The target is a heavy metal translocating P-type ATPase from Gloeothece, possibly a single domain of it.

Target sequence: MEYDVVHQVPGRVRYRIPQLAHDPELVENLQFLLGREEYVTEVRIKPFASSLVVSYQTESLSAEKVQTQLENLFKIADLVFPKEVQKKP

Starting nanobody (numbered sequentially, like the target): QVQLQESGGGLVQAGGSLRLSCAASGSITDDNLVGWYRQAPGKQREFVAISYGDIIVYAGSVKGRFTISRDNAKNTVYLQMNSLEPEDTAVYYCNVVVDRTDYWGQGTQVTVSA

This is the structural model for those sequences.
């Protein structure tokens, strides 16, 4: 999955993800995975603009750590097929 | 720079079991995405299993038969493979993501005979 950071300020980052425009399962997976994260406060996806905006807490995680964690979730969102997420025992 | 070494591969009959290990040279925590991939001859590398925080995901073809686990104290990732089938024959690769960089092992051969 290709992605680029388009804009970033403390507590908010915008990604361009071309696959959003033609992969509705990716959109659903991202909304599900990002919505589970306590540090994420808002998710806005405009699929046909290839745009994902994530707002996040800045109190406990650095912007670099948040970006790393978001990018790990992007890998998972692109791999889920069928869409199944299991908690560890 | 993290180095990964897979072990535990080998030749096994269909229906058998194997446990793969992946030892990392550096610290691994639940904040590190870890996974197993495999590549059969003449095919592209394919996803097998990943673990990240409280998330575990399996490829459909291995779900219910394979279990990914990790021991962070030993910096080791495991893949328990049960009910092996000939189509599971492949080189298995360990993957760990550290600071936005993917690290890969050299792979371990798993061969499942009928």
């Amino acid at each position: 999955m290709e992605y680029d950071v388009v804009h970033q300020v403390p507590g908010r980052v915008r990604y361009r993800i071309p696959q959003l425009a033609h992969d509705p399962e990716l959109v659903e997976n991202l909304q599900f995975l990002l919505g589970r994260e306590e540090y994420v406060t808002e998710v806005r996806i405009k699929p046909f603009a290839s745009s994902l905006v994530v707002s996040y807490q800045t109190e406990s995680l650095s912007a670099e750590k948040v970006q790393t964690q978001l990018e790990n979730l992007f890998k998972i969102a692109d791999l889920v097929f069928p869409k199944e997420v299991q908690k560890k025992p | 720079q993290v180095q990964l070494q897979e072990s535990g591969g080998g030749l096994v009959q269909a229906g058998g079991s194997l446990r793969l290990s992946c030892a990392a040279s550096g610290s691994i925590t639940d904040d590190n995405l870890v996974g197993w991939y495999r590549q059969a001859p003449g095919k592209q590398r394919e996803f097998v299993a990943i673990s990240y925080g409280d998330i575990i995901v399996y490829a459909g073809s291995v779900k219910g038969r394979f279990t990914i686990s990790r021991d962070n104290a030993k910096n080791t990732v495991y893949l328990q493979m049960n009910s092996l089938e000939p189509e599971d024959t492949a080189v298995y690769y360990c993957n760990v993501v550290v600071d936005r960089t993917d690290y890969w092992g050299q792979g371990t051969q798993v061969t499942v005979s009928a």

All structures and effects on binding described here are computed predictions, not measurements.

## Variant 1: D54W + V97Y + D102W

Binder D54 (CDR2) forms salt bridges with target R36 and K87. In CDR3, V97 grazes target N72 and K75, and D102 pairs with that lysine. The variant's predicted interaction is far weaker than that of the starting design, which remains the running best. No reliable binding mode emerges, plausibly because bulky aromatics cannot replace the charge pairs.

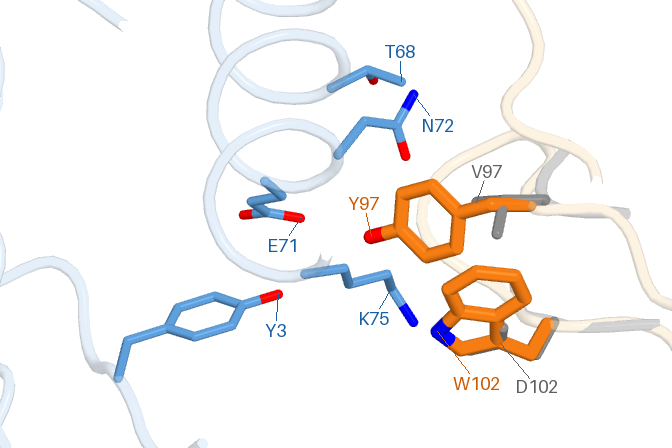
D102W and V97Y overlaid on the earlier pose near target E71, N72 and K75, with old side chains gray, new ones orange and target residues blue. Only one of the repeated predictions is pictured each time, with dashes for its possible hydrogen bonds; the text counts only contacts that most of the models share.

## Variant 2: Y52L + I56L + V57K

In CDR2, Y52 lies against target helix residues N72, L73 and I76. I56 makes a backbone hydrogen bond with target Q86 and touches K88, while V57 meets target V80. Engineered into the running best, these substitutions greatly loosen predicted binding. L52 no longer reaches L73, L56 has no stable contact, and K57 moves to I76. A smaller side chain at 52 and a charge beside nonpolar surface may both contribute.

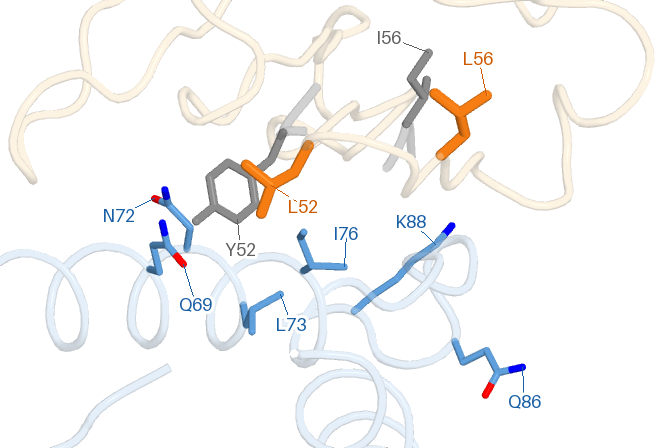
Y52L and I56L with target N72, L73, I76, Q86 and K88.

## Variant 3: R100W

Binder R100 (CDR3) runs along target Q67, T68 and E71, forming a salt bridge with the glutamate. Introduced into the running best, R100W produces a large loss in predicted binding. The complex has no convincing pose, suggesting that a broad, rigid ring fits this surface less well than a flexible chain.

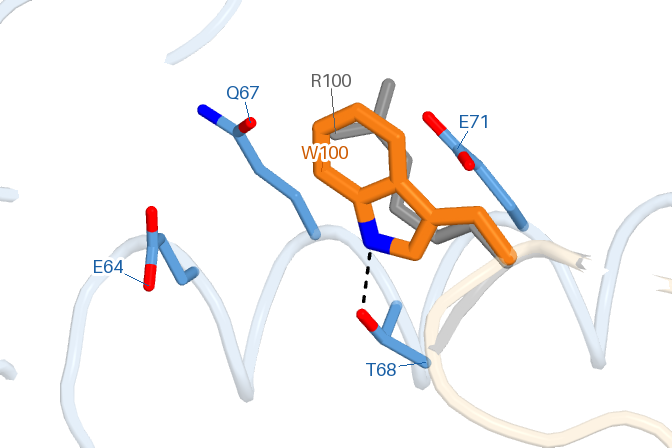
R100W with target Q67, T68 and E71.

## Variant 4: I55Q + I56K

Binder I55 (CDR2) nestles against target R36, I76 and V85, and I56 adjoins target Q86 and K88. The pair is predicted to be strongly affinity-reducing. Its placement on the target is uncertain. Glutamine probably covers the nonpolar patch poorly, and lysine may be repelled by K88.

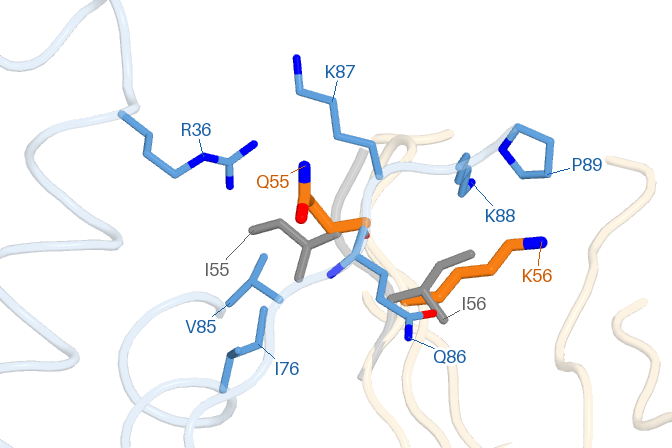
I55Q and I56K overlaid on the earlier pose near target R36, I76, V85 and K88.

## Variant 5: L33N + I56P

Binder L33 (CDR1) rests on target N72, K75 and I76, while I56 bonds to the backbone of target Q86. The modelled interaction loses much of its strength against the running best. No dependable pose results. Asparagine offers little hydrophobic surface and proline lacks a backbone NH, so either could be responsible.

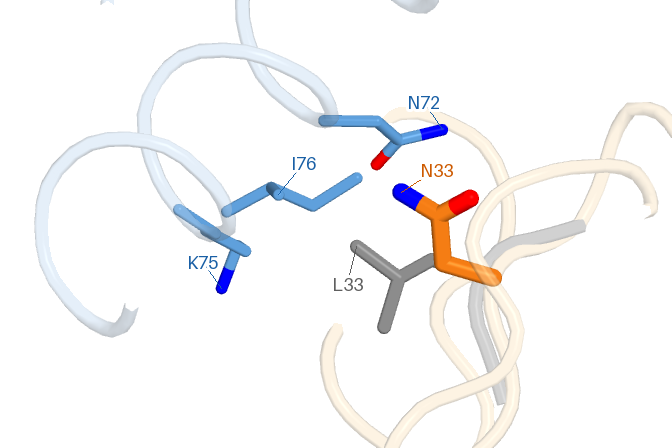
L33N overlaid on the earlier pose near target N72, K75 and I76.

## Variant 6: G53V + D99N

The backbone of binder G53 (CDR2) hydrogen-bonds to target K88, and D99 (CDR3) has no stable partner. Engineered into the running best, the substitutions roughly preserve predicted binding and are not retained. V53 makes no lasting contact and N99 only brushes target T68, suggesting that the K88 bond is dispensable.

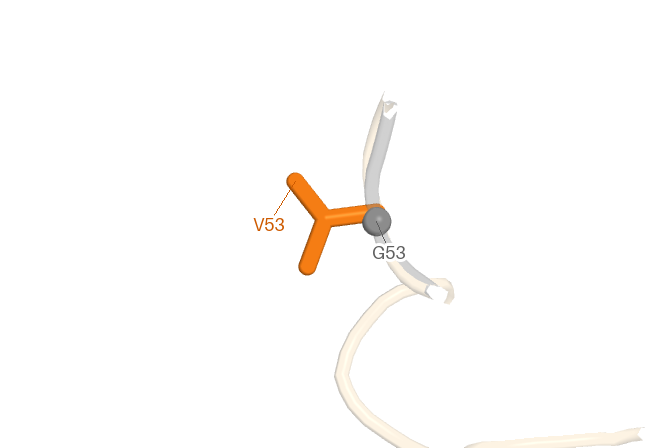
G53V, with no target residue close enough to be drawn.

## Variant 7: D31E + I55V

Binder D31 (CDR1) lies against target K65 and forms a salt bridge with it, while I55 contacts target R36, I76 and V85. Together the substitutions produce a loss in predicted binding. E31 keeps the bridge without the close packing, and the shorter V55 no longer reaches R36. Both chemistries are conserved, so poorer fit is the likely cause.

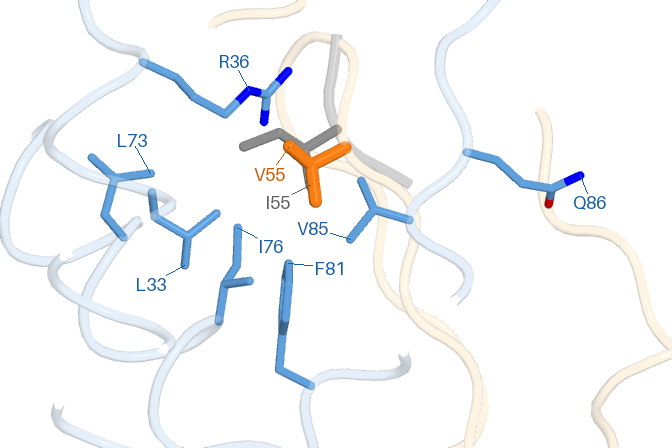
I55V with target R36, I76 and V85.

## Variant 8: G53Q + I55L + I56L

These CDR2 positions contact target K88 (G53), R36, I76 and V85 (I55), and Q86 and K88 (I56). The combination is predicted to be about affinity-neutral and is not carried forward. Q53 and L56 reproduce the old contacts, and L55 keeps R36 and V85 while releasing I76. Preserved backbone bonds and hydrophobic bulk probably explain the tolerance.

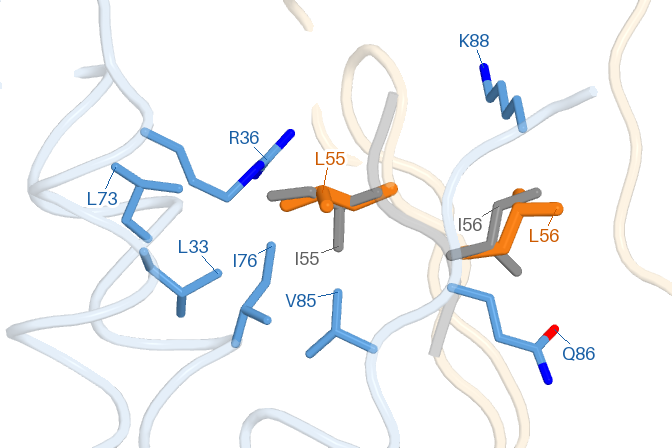
I55L and I56L with target R36, I76, V85, Q86 and K88.

## Variant 9: G53K

Binder G53 has no side chain and reaches target K88 through its backbone. The G53K variant gains predicted strength and becomes the running best. K53 trades that bond for a salt bridge with target E37 and a hydrogen bond to Q69. Length combined with positive charge appears to matter, since the variants carrying valine or glutamine here engage neither residue.

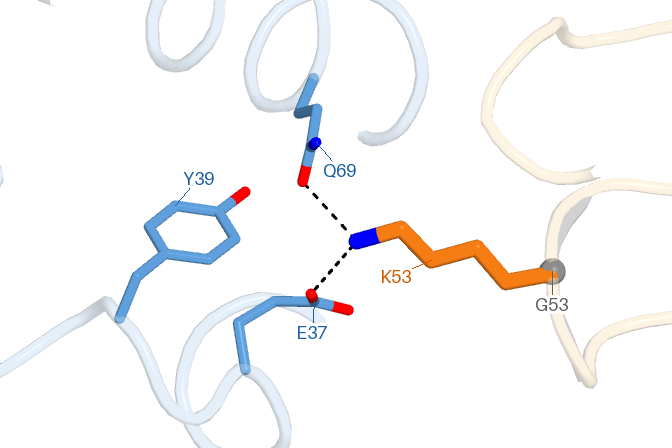
G53K with target E37, Y39 and Q69.

## Variant 10: D54N

In the running best, binder D54 forms a salt bridge with target R36. Substituting asparagine loosens predicted binding. N54 makes only glancing contact with the arginine. Because the two side chains are nearly the same size, the loss points to the negative charge.

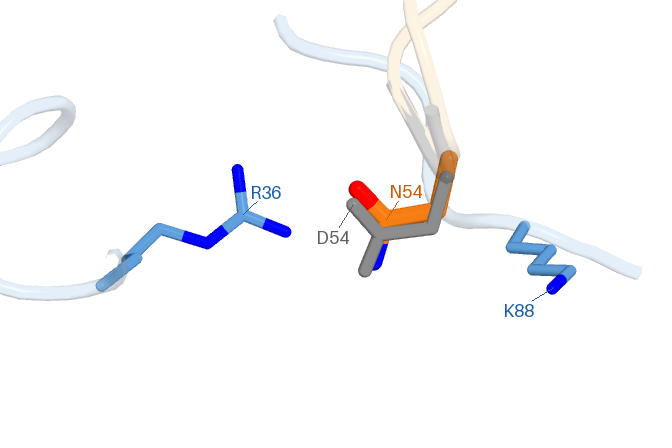
D54N with target R36 and K88.

## Variant 11: Y52T + D102A

Binder Y52 now spans target Q69, N72, L73 and I76, and D102 pairs with target K75. Introduced into the running best, the substitutions cause a large drop in predicted binding. No credible pose remains. Threonine is probably too small to cover the helix and alanine cannot form a salt bridge, but their effects cannot be separated.

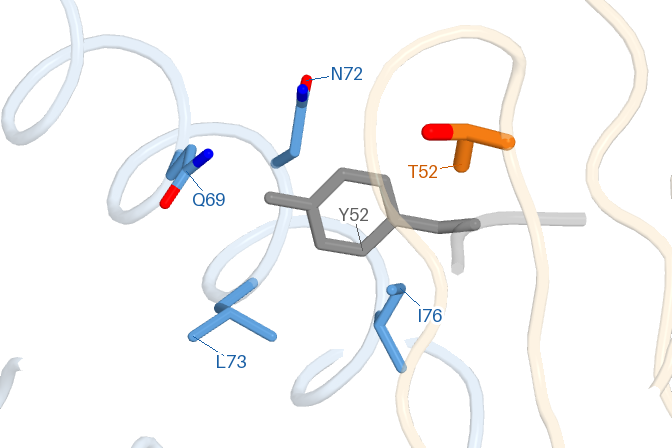
Y52T with target Q69, N72, L73 and I76.

## Variant 12: I55L + R100V

Binder I55 now contacts only target I76, while R100 lies along target Q67, T68 and E71 and forms its salt bridge with E71. The pair is predicted to be affinity-enhancing and joins K53 in the running best. L55 reaches both R36 and I76, and V100 sits on T68 and E71 without a charge pair. Binder F47 and V57 pick up target F81, and binder Y58 meets target Q86, although binder L33 leaves target N72. Better overall seating may outweigh the lost bridge, but neither substitution can be credited alone.

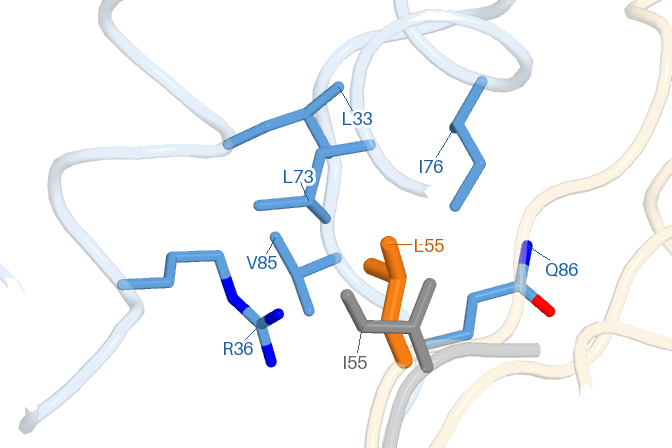
I55L with target R36, I76 and V85.

## Variant 13: L33R

Binder L33 lies against target K75 and I76. The predicted interaction of the L33R variant is much weaker than that of the running best. R33 hydrogen-bonds to target Q69 and the nanobody shifts. Binder V100 gains target Y39, K65 and V66, but binder F47, I50 and Y52 lose target F81, L79 and N72, respectively. A long cationic chain seems ill suited to a site bordered by lysine and isoleucine.

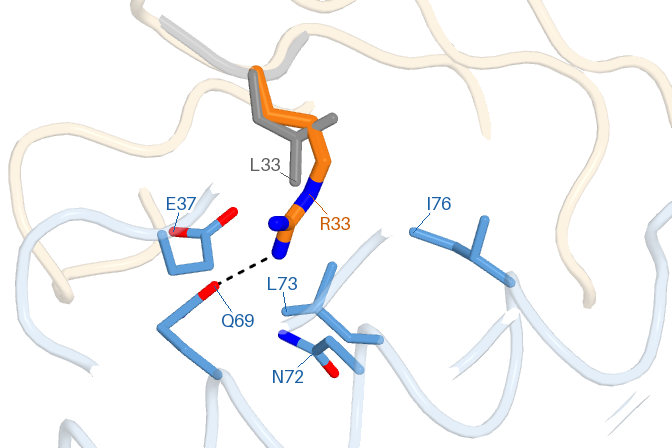
L33R with the old binder overlaid on the new pose, near target Q69, N72 and I76.

## Variant 14: V100Y

Binder V100 sits on target T68 and E71. Engineered into the running best, tyrosine loosens predicted binding. Y100 keeps both contacts and hydrogen-bonds to the backbone of target E64, while binder L33 regains target N72. However, binder L55 loses target R36, binder Y58 loses target Q86, and framework K63 loses its salt bridge with target E84. Accommodating the ring apparently costs contacts elsewhere.

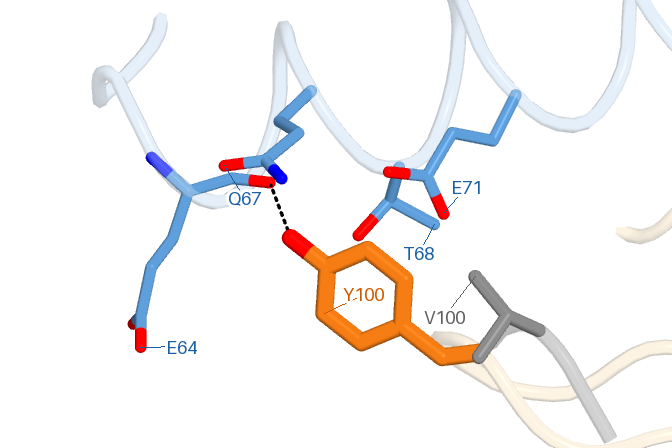
V100Y with target E64, T68 and E71.

## Variant 15: I50Y + Y52F + L55Q

In CDR2, I50 contacts target I76 and L79, Y52 covers target N72, L73 and I76, and L55 touches target R36 and I76. The substitutions produce a large loss in computed binding. The pose cannot be assigned with confidence. All three positions converge on I76, where added bulk at 50, a missing hydroxyl at 52 or polarity at 55 could each disturb the fit.

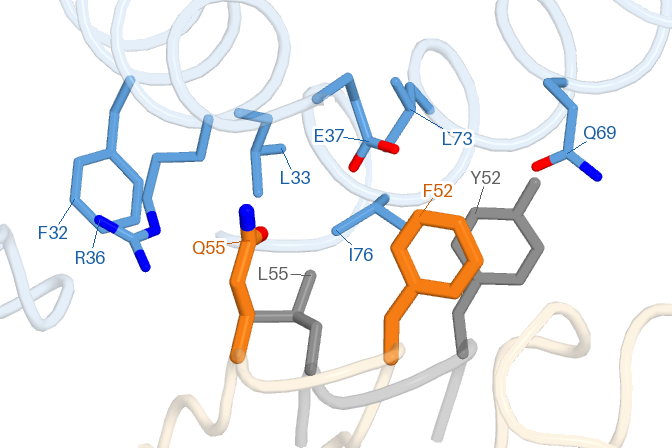
Y52F and L55Q with target R36, L73 and I76.

## Variant 16: V100H

Binder V100 provides compact, nonpolar contact with target T68 and E71. V100H is predicted to be strongly affinity-reducing. H100 hydrogen-bonds to both residues, and binder L33 and V57 gain target N72 and V80, respectively. Yet binder F47 and V57 lose target F81, and binder L55 loses target I76. As with tyrosine, local hydrogen bonding seems not to repay the distant packing that is lost.

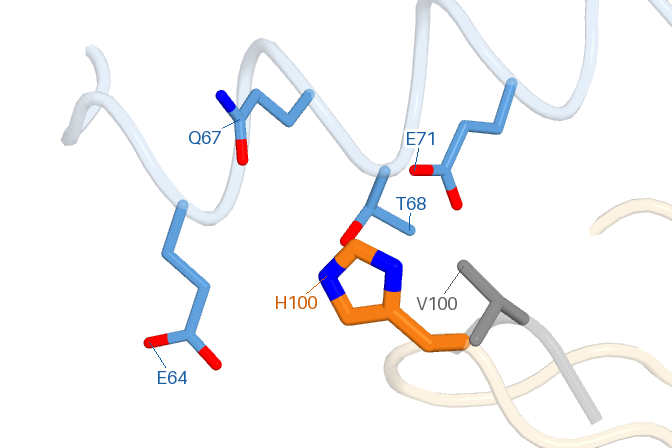
V100H with target T68 and E71.

## Variant 17: Y52H + K53G + L55R

Binder Y52 covers target N72, L73 and I76, K53 bonds to target E37 and Q69, and L55 lies against target R36 and I76. The modelled interaction falls far below that of the running best. No well-defined complex emerges. Reverting K53 removes an earlier gain, histidine offers less nonpolar surface, and arginine may be repelled by R36.

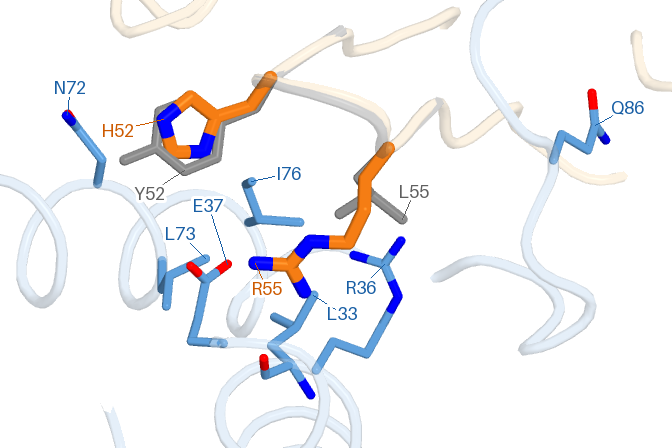
L55R and Y52H overlaid on the earlier pose near target R36, N72, L73 and I76.

## Variant 18: V57L + D99G + T101V

Binder V57 contacts target F81. In CDR3, D99 grazes target T68 and N72, and T101 has no stable partner. Engineered into the running best, the substitutions tighten predicted binding and are retained. L57 stays on F81, binder F47 moves from target F81 to V80, and V101 remains free. The backbones of G99 and V100 now hydrogen-bond to target N72 and K75, respectively. Glycine may let CDR3 settle closer to the helix, though its contribution is not isolated.

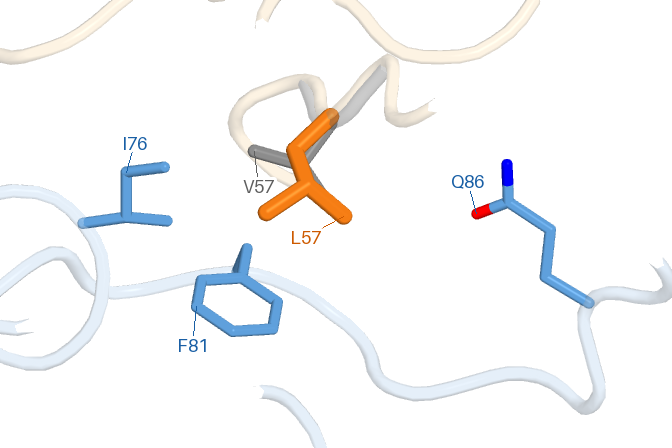
V57L with target I76, F81 and Q86.

## Overall best design

The best design carries G53K + I55L + V57L + D99G + R100V + T101V. Its interface is modelled with confidence, and its predicted binding far exceeds that of the start.

Final sequence: QVQLQESGGGLVQAGGSLRLSCAASGSITDDNLVGWYRQAPGKQREFVAISYKDLILYAGSVKGRFTISRDNAKNTVYLQMNSLEPEDTAVYYCNVVVGVVDYWGQGTQVTVSA

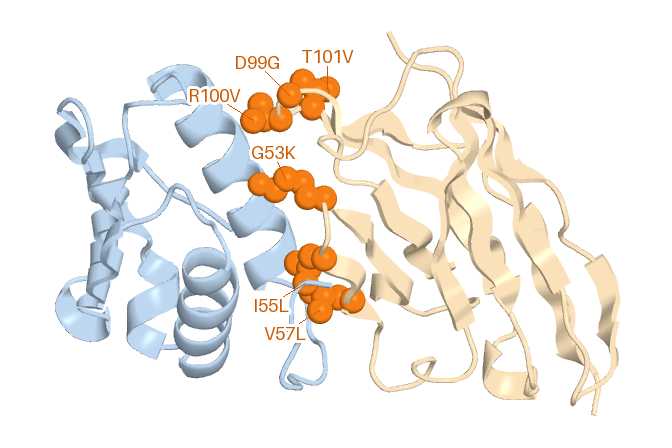
The final complex, with the target pale blue, the binder pale orange and side chains that differ from the start as orange spheres.

## What the predictions favor

The predictions favor hydrophobic coverage of target I76 and its neighbors. Binder L33, I50, Y52 and L55 converge there, while F47 and L57 extend the contact over the target's L79, V80 and F81 loop. Aliphatic residues suit binder positions 33, 50, 55 and 57, and tyrosine suits 52, although most evidence here comes from combined substitutions.

Complementary charges surround this patch. Single substitutions support lysine at binder 53, facing target E37 and Q69, and aspartate at 54, facing target R36. Binder D102 and K63 also pair with target K75 and E84, respectively, but are not tested alone. In CDR3, the favored design has glycine at 99 and compact valine at 100, with backbone bonds to the target helix.

The predictions disfavor aromatic rings at binder 100, polar or charged residues at 33 and 55, and removal of the charge at 54. A new hydrogen bond offers no expected benefit when it comes at the expense of packing elsewhere in the interface.